Fitting an antibody Fv to UPF0235 protein D5R98_06635

The binder covers a helical patch and the adjoining loops of UPF0235 protein D5R98_06635, from Desulfonatronovibrio. All structures and outcomes here come from computational prediction and assessment of the interface, not from measurement.

Target: MDFLEKIDDSTWRVRILVQPGAKNSEIQGIQENRLKVRIQARPVEGKANKDLCSFLAQAIGIRKSQLQLEKGLTSRQKSILISGVSEDLRKIFIKKYNHFN

Starting Fv: VH: EVQLQESGPSLVKPSQTLSLTCSVTGDSGTLTLQSWIRKFPGNKLEYMGYIYLDGDTHYHPSLKSRISITRDTSKNQHYLQLSSVTTEDTATYYCANNHLQYWGEGTLVTVSA VL: DIVLTQSPATLSVTPGDSVSLSCRASQSVKYFLHWYQQKSHESPRLLIKYAKTRVSGIPSRFSGSGSGTDFTLSINSVETEDFGMYFCQQTYTDTPTFGGGTKLEIK

Predicted complex (target, then binder):
């Protein structure tokens, strides 16, 4: 559960471990309190970050505008703010992705 | 498992409003986006629109003036309304979840006088 | 709208043949391209998501490749249960679109 942090009633922070340049994009689960995400985008600054946000939004089923990269612009360890989330969305996220607890 | 089932009339007259219901049963706790798709005679598929968990919608631009997708979370249902139908709206209508992994069985709606 | 052009429109094969189905996008959709199978009187079934990721439960004879504008669904050693329609779909834009389909039929 440490990969998600409550900021306020509608905003959460997700901690991410990114593997750029992968053959396919996928959410692999939780590792060391981070959501592990492979993305196909090459490790060119900016492209990997945009690809990560687009992929996550679709995989989770939320709008891309609800994601904002907060920390880790050049790091594989990233923090993303998720806005407009309800408790229902948080429960869905945990249920769907908590494979390595 | 998630199960989706469309219901509504199979015959609608031109100029009327087509109204369909999608009922979702089973483990719906992972659904965040609900969609309507239709298949025309001749096997052409059209993604009509979708509704997010928070109630926000997106519609195909060609349908935007005629379409409404709404939901009732207490009943695990979402709804399609398509106004001012013509014979060109004759199609099989499907509801589906996010990533279109689960589809309803589809319901044929014929628009004719 | 992003137009997805599938070719060929019809592909006639004998069970055991290996085939490739093409989907070409009018502009880049990166890897946000998905493949569906629809048999007669059934709902579509998702086979491949994000160009290359096979959905759980889909036989390993199905595989996807490509990125950008050119995508391929490959079926290695077609089985009799594989005949039907195949559609590609992009989700790169807010308005997803489908290709026109390829009919896989017995020769």
């Amino acid at each position: 559960m440490d990969f998600l942090e409550k900021i306020d009633d509608s905003t959460w922070r997700v901690r991410i471990l990114v593997q750029p340049g992968a053959k396919n994009s996928e959410i692999q689960g939780i590792q060391e309190n981070r959501l592990k995400v492979r993305i196909q985008a090459r490790p060119v600054e900016g492209k990997a970050n945009k690809d990560l946000c687009s992929f996550l939004a679709q995989a989770i089923g939320i709008r891309k505008s609800q994601l904002q990269l907060e920390k880790g612009l050049t790091s594989r360890q990233k923090s993303i703010l998720i806005s407009g989330v309800s408790e229902d969305l948080r429960k869905i996220f945990i249920k769907k992705y908590n494979h390595f607890n | 498992e998630v199960q989706l089932q469309e219901s509504g009339p199979s015959l609608v007259k031109p100029s009327q409003t087509l109204s369909l219901t999608c009922s979702v049963t089973g483990d719906s706790g992972t659904l965040t986006l609900q969609s309507w798709i239709r298949k025309f005679p001749g096997n052409k598929l059209e993604y009509m629109g979708y509704i997010y968990l928070d109630g926000d919608t997106h519609y195909h631009p060609s349908l935007k003036s005629r379409i409404s997708i709404t939901r009732d979370t207490s009943k695990n249902q979402h709804y399609l309304q398509l106004s001012s139908v013509t014979t060109e709206d004759t199609a099989t209508y499907y509801c589906a979840n996010n990533h279109l992994q689960y589809w309803g069985e589809g319901t044929l709606v014929t628009v004719s006088a | 709208d992003i137009v997805l052009t599938q070719s060929p429109a019809t592909l006639s094969v004998t069970p055991g043949d290996s085939v490739s189905l093409s989907c070409r996008a009018s502009q880049s959709v990166k890897y946000f391209l998905h493949w569906y199978q629809q048999k007669s009187h059934e709902s579509p079934r998702l086979l491949i998501k994000y160009a290359k990721t096979r959905v759980s439960g889909i036989p390993s004879r199905f595989s996807g490749s490509g990125s950008g504008t050119d995508f391929t669904l490959s079926i290695n050693s077609v089985e009799t249960e594989d005949f039907g329609m195949y559609f590609c779909q992009q989700t790169y834009t807010d308005t997803p679109t489908f290709g026109g389909g390829t009919k896989l039929e017995i020769k």

Numbering runs sequentially along each chain. Binder residues are marked VH or VL, and unmarked residues are the target's. Each step alters the incumbent, the best design so far, and its substitutions carry forward only if they improve on it.

Problem 1. Do VL Y31H and VL H34Y weaken predicted binding?

Solution. Yes, greatly. In CDR-L1, VL Tyr31 hydrogen-bonds to Ser25 and Asp51 and rests against Gln40 and Phe55, while VL His34 grazes Gln58. The variant cannot be placed reliably. A smaller, more polar histidine may fill the tyrosine's site poorly, though either substitution could be responsible.

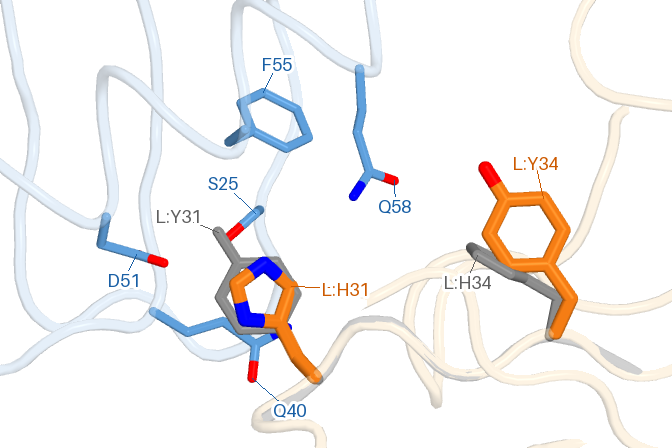
VL Y31H and H34Y overlaid on the earlier pose near Ser25, Asp51, Phe55 and Gln58, with old side chains gray, new ones orange and target residues blue. Each close-up shows one of several predicted models, with close polar atoms joined by dashes; the discussion ignores those that don't recur across predictions.

Problem 2. In your opinion, do VH T30E and VL F32W push predicted affinity up or down?

Solution. Neither, it seems, so the incumbent stays. VH Thr30 lies against Lys95, and VL Phe32 against Ser54, Phe55 and Gln58. The variant sits differently, its glutamate along Leu69 to Leu73 and its tryptophan against Arg63 and Gln66, so the tie says little about the original sites.

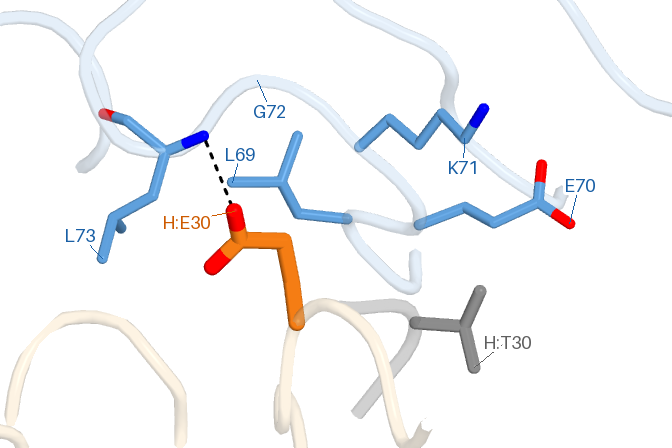
VH T30E near Leu69 to Leu73, with the old binder overlaid on the new pose.

Problem 3. Is the variant with VH L31M, VH D56H and VL Y50Q predicted to improve on the incumbent?

Solution. No, it is a large step backward, with no dependable pose. VH Asp56 forms a salt bridge with Arg63, VL Tyr50 leans on Phe55, and VH Leu31 brushes Ile92. Losing a charge pair and an aromatic contact together may be too costly.

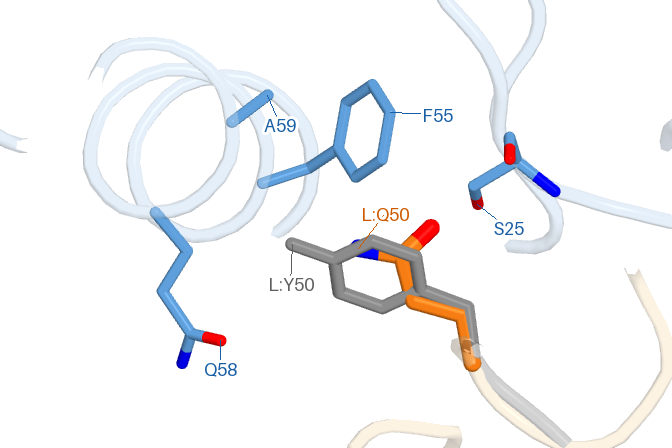
VL Y50Q overlaid on the earlier pose near Phe55 and Gln58.

Problem 4. If you try VL F32W and VL Y50L, what outcome do you anticipate?

Solution. A steep predicted decline, leaving the binder's placement uncertain. Both original rings touch Phe55 on the target helix. Enlarging one and making the other aliphatic plausibly spoils their fit around it.

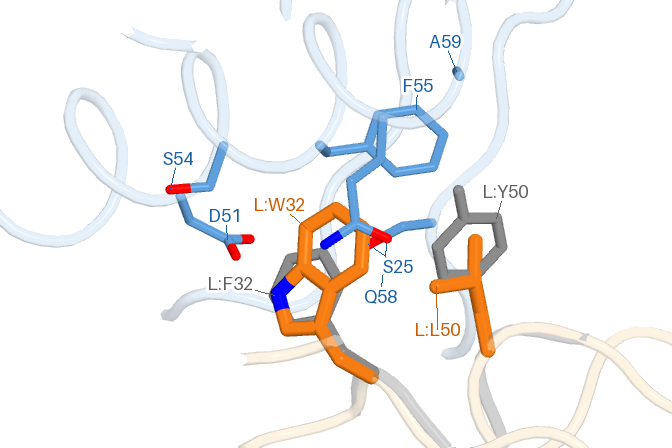
VL F32W and Y50L overlaid on the earlier pose near Ser54, Phe55 and Gln58.

Problem 5. Do VH Y52E and VH D56W weaken modelled binding?

Solution. Yes, severely, and no convincing pose emerges. In CDR-H2, VH Tyr52 lies across the Gly61, Ile62 and Arg63 loop, while VH Asp56 pairs with Arg63. Glutamate probably cannot replace the ring's broad surface, but the salt-bridging aspartate disappears at the same time.

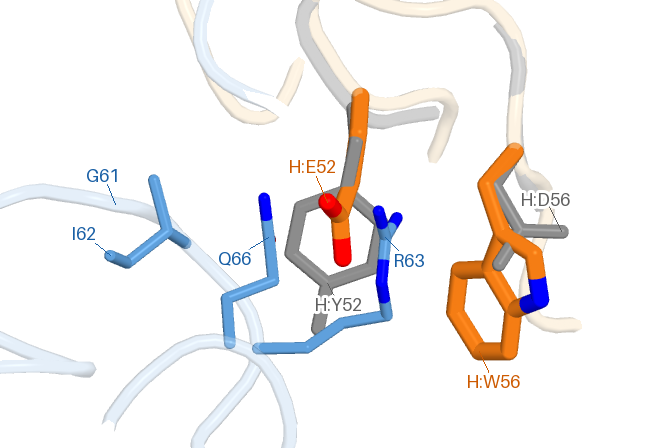
VH Y52E and D56W overlaid on the earlier pose near Gly61 to Arg63.

Problem 6. Which way do you think VH L33Q and VH Y52M push computed affinity?

Solution. Far down, with no settled placement. VH Leu33 only skims Gly61, whereas VH Tyr52 covers that loop. Flexible methionine may be a poor stand-in for tyrosine, although the polar glutamine could also contribute.

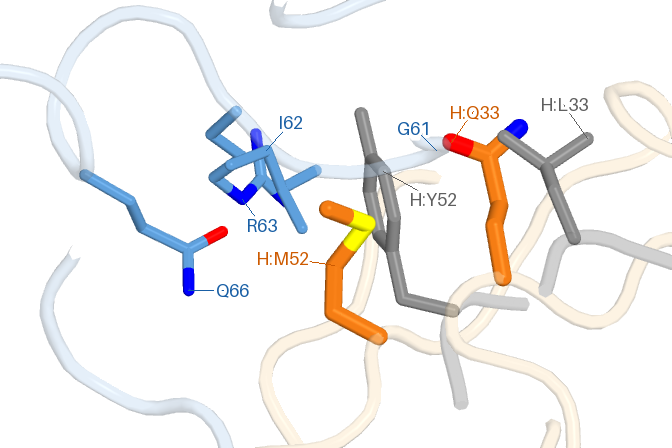
VH Y52M and L33Q beside Gly61, Ile62 and Arg63.

Problem 7. Is the variant with VL K52Q and VL Y92F predicted to be an improvement?

Solution. No, it is roughly equal and is not kept. VL Lys52 hydrogen-bonds to the Lys23 backbone, and VL Tyr92 grazes Gln58. In the variant's altered pose, the glutamine has no steady partner and the phenylalanine brushes Arg63. These contacts do not explain the tie.

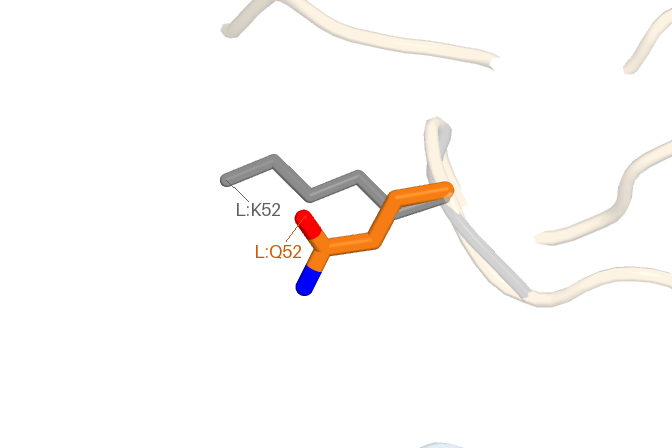
VL K52Q, with the old binder overlaid on the new pose and no target residue near enough to draw.

Problem 8. What do you anticipate from VH T30L, VH N98M and VL Y31F?

Solution. A predicted improvement, and all three enter the incumbent. VL Phe31 gives up the hydrogen bonds to Ser25 and Asp51 but keeps the ring's packing and adds Ile39, suggesting that this site needs the ring more than the hydroxyl. VH Leu30 loses steady contact with Lys95, and VH Met98, like the asparagine, only grazes Lys96. Elsewhere, VL Lys30 gains a salt bridge to Asp51 and VL Tyr50 a hydrogen bond to Gln58, while VH Leu53 leaves Asp88. No single substitution can take the credit.

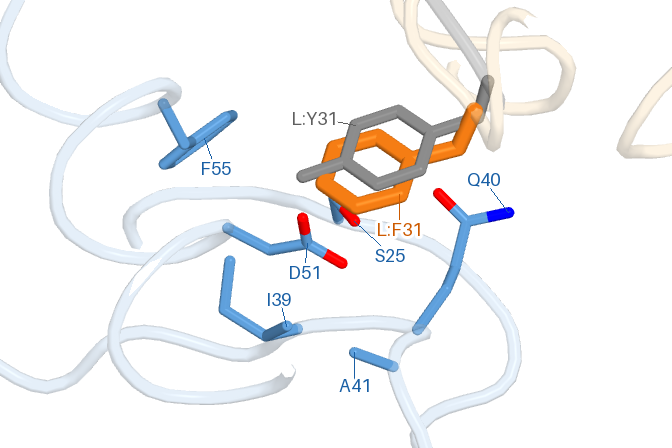
VL Y31F among Ser25, Ile39, Gln40, Asp51 and Phe55.

Problem 9. Do VH T32D and VH H99Y weaken predicted binding?

Solution. Yes, sharply. VH Thr32 rests on Ile92, and VH His99 in CDR-H3 touches Ala59 and hydrogen-bonds to the Gln58 backbone. The binder relocates, its aspartate meeting Gln68 and its tyrosine bonding to Ser65. A charge beside isoleucine, or extra bulk against the helix, may disfavor the earlier pose.

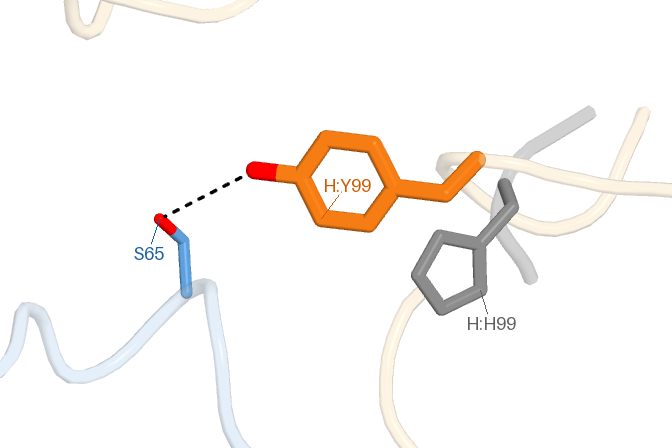
VH H99Y near Ser65, with the old binder overlaid on the new pose.

Problem 10. Would you say VH Y52Q and VH H99V push modelled affinity up or down?

Solution. Down, by a wide margin, and the pose is unresolved. Glutamine lacks the ring that covers Gly61 to Arg63, and short, branched valine may not reach Gln58 and Ala59 as histidine does.

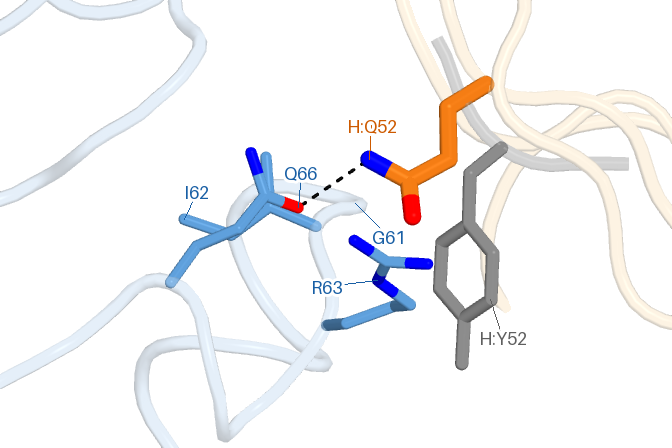
VH Y52Q beside Gly61, Ile62 and Arg63.

Problem 11. Are VH T32S, VL F32Y and VL T53F predicted to improve on the incumbent?

Solution. No, they are a major setback, without a trustworthy pose. Serine trims a methyl group from the residue touching Ile92, and tyrosine adds a hydroxyl to the ring against Ser54, Phe55 and Gln58. Phenylalanine replaces VL Thr53, which hydrogen-bonds to Asn24 and the Ser25 backbone. Any of these could contribute.

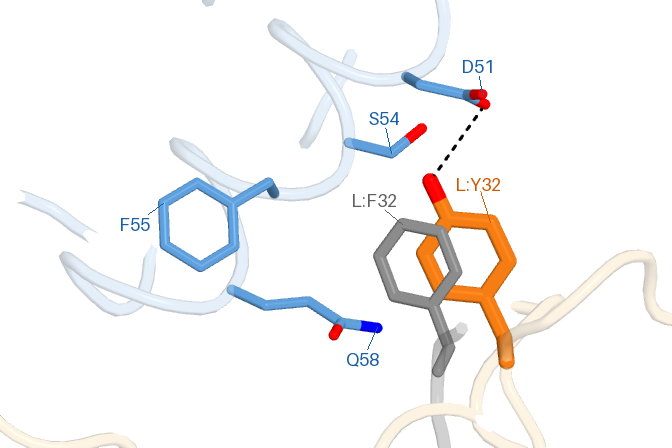
VL F32Y beside Asp51, Ser54, Phe55 and Gln58.

Problem 12. If you try VH T32V and VH L33E, what do you expect?

Solution. A large predicted decline. These CDR-H1 positions exchange Ile92 and Gly61 for Leu73 and Gln68, respectively, as the binder shifts. Valine preserves threonine's shape, so the lost hydroxyl or the new charge near Gly61 may be the difficulty.

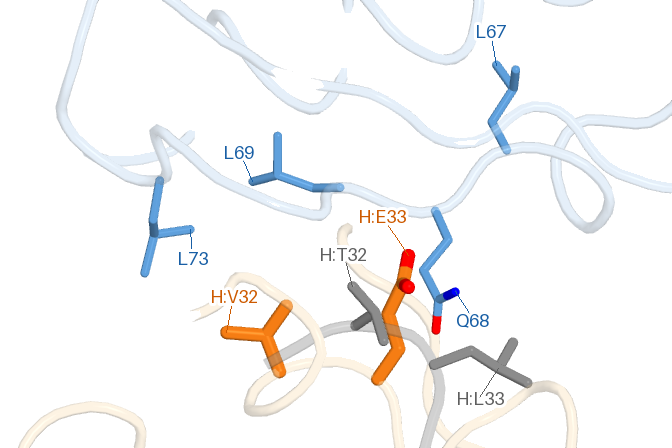
VH T32V and L33E near Gln68 and Leu73, with the old binder overlaid on the new pose.

Problem 13. Do VH D54T and VL A51S weaken computed binding?

Solution. No, it looks unaffected, and the incumbent stays. VH Thr54 loses the aspartate's salt bridge to Arg63 and merely brushes Gly84, while VL position 51 grazes Gln40 either way. That bridge seems dispensable, perhaps because VH Asp56 also pairs with Arg63.

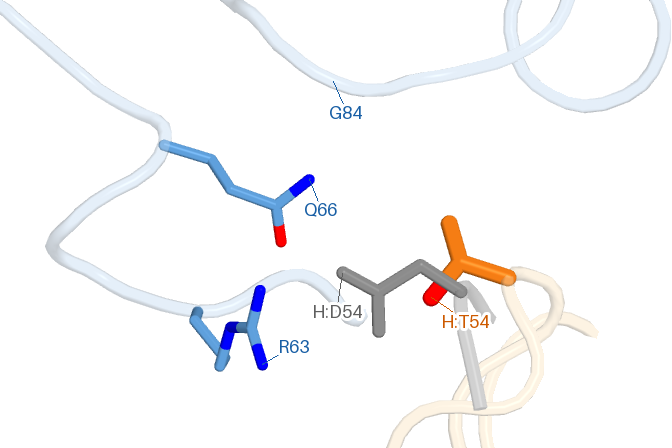
VH D54T near Arg63, Gln66 and Gly84.

Problem 14. In your view, do VH D56W and VH H99Q push predicted affinity up or down?

Solution. Up, and both join the incumbent. VH Trp56 replaces a salt bridge with packing against Arg63, possibly a cation–π interaction. VH Gln99 loses the backbone hydrogen bond and only skims Gln58 and Ala59, so its contacts explain no gain. Neither substitution is isolated, but the tolerated tryptophan points to VH Y52E as the likelier culprit in step 5.

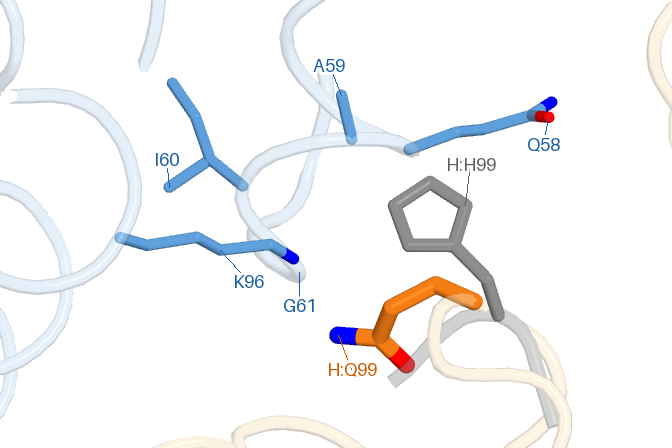
VH H99Q near Gln58, Ala59 and Lys96.

Problem 15. Is the variant with VH L30W, VH Y52D and VL T91I predicted to be an improvement?

Solution. No, it falls far behind and cannot be positioned with confidence. In the incumbent, VH Leu30 now touches Lys95, VH Tyr52 covers the Arg63 loop, and VL Thr91 in CDR-L3 hydrogen-bonds to Gln58 through backbone and side chain. Removing the ring and the threonine hydroxyl probably disturbs both anchors.

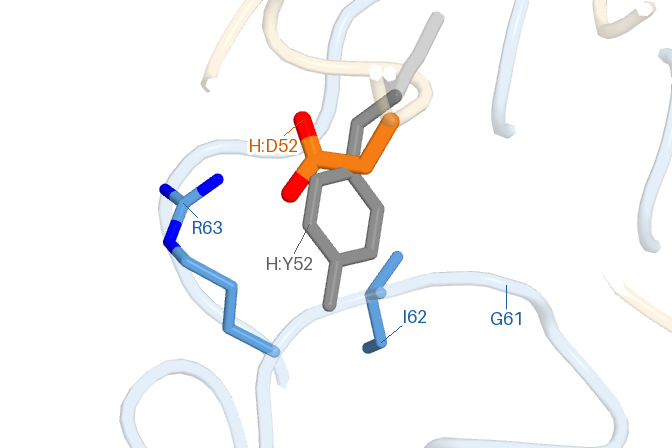
VH Y52D overlaid on the earlier pose near Gly61 to Arg63.

Problem 16. What outcome do you anticipate from VH L30I, VH Y52F and VH L100G?

Solution. A heavy predicted decline. The binder moves: VH position 52 leaves the Arg63 loop for Lys50 and Cys53, and VH position 30 leaves Lys95 to graze Gln68 and Leu69. VH position 100 has no steady target contact either way, but glycine could loosen CDR-H3, so the missing tyrosine hydroxyl is only one suspect.

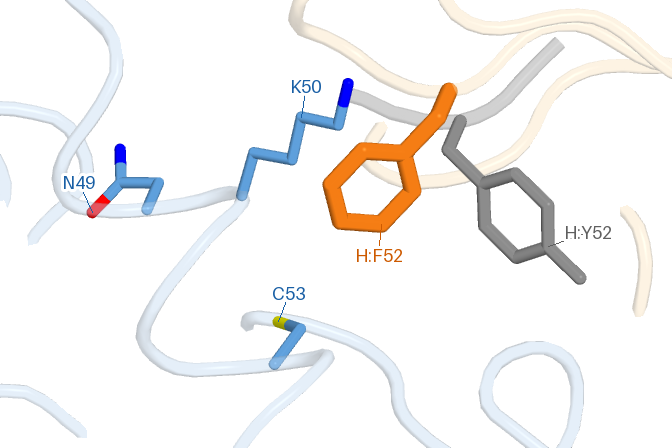
VH Y52F near Asn49, Lys50 and Cys53, with the old binder overlaid on the new pose.

Problem 17. Do VL K30R and VL K52S weaken predicted binding?

Solution. No, they strengthen it, and both are kept. VL Arg30 retains the Asp51 salt bridge and lies against Lys47 despite their like charges. Where VL Lys52 simply rests on Asn24, serine hydrogen-bonds to Asn24, Gln40 and the Lys23 backbone, suggesting that a short polar group suits these loops. VL Phe32 also gains contact with Asp51, while VL Thr53 loses its bond to Asn24. The gain belongs to the pair.

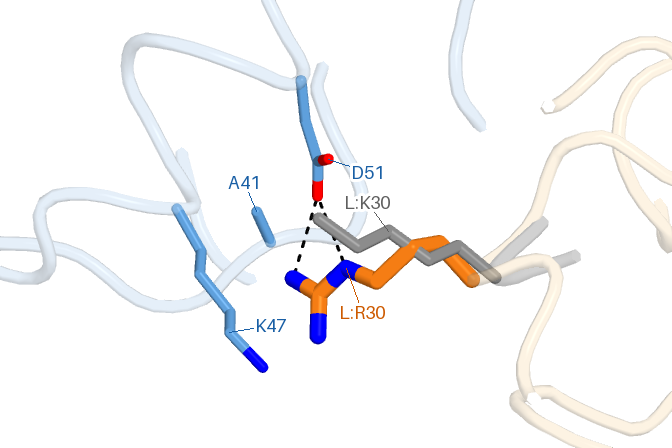
VL K30R beside Ala41, Lys47 and Asp51.

The best design overall carries VH T30L, D56W, N98M and H99Q with VL K30R, Y31F and K52S. It is predicted to be far better than the start, with a confidently modelled interface.

Final Fv: VH: EVQLQESGPSLVKPSQTLSLTCSVTGDSGLLTLQSWIRKFPGNKLEYMGYIYLDGWTHYHPSLKSRISITRDTSKNQHYLQLSSVTTEDTATYYCANMQLQYWGEGTLVTVSA VL: DIVLTQSPATLSVTPGDSVSLSCRASQSVRFFLHWYQQKSHESPRLLIKYASTRVSGIPSRFSGSGSGTDFTLSINSVETEDFGMYFCQQTYTDTPTFGGGTKLEIK

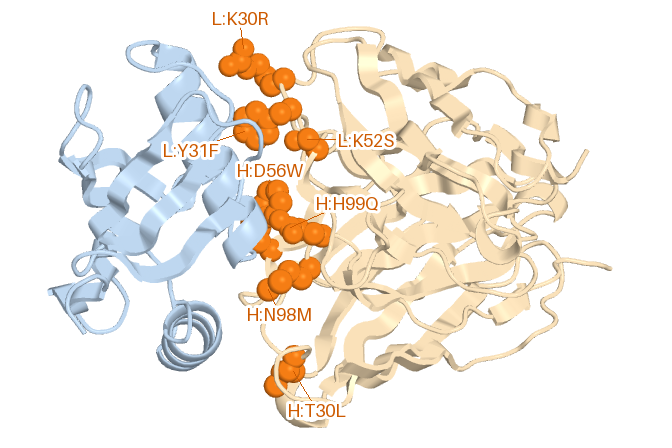
The final complex, with the target pale blue, the binder pale orange and side chains that differ from the start as orange spheres.

The predictions favor aromatic rings around the target's Phe55, supplied by VL Phe31, VL Phe32 and VL Tyr50, with VL Tyr50 and VL Thr91 hydrogen-bonding to Gln58. Around this core, they favor a positive side chain at VL 30 for Asp51 and small hydroxyl-bearing residues at VL 52 and 53 for the Lys23 to Ser25 loop. VH Tyr52 covers Gly61 to Arg63, with VH Trp56 also against the arginine. VH Asp27 pairs with Lys95 and VH Asp54 with Arg63, though the latter bridge appears optional.

The predictions disfavor every variant that replaces VH Tyr52, VH Thr32 or VL Tyr50, or makes VH Leu33 polar. Those substitutions always come with others, so they are best treated as risks to avoid, with no individual cause established.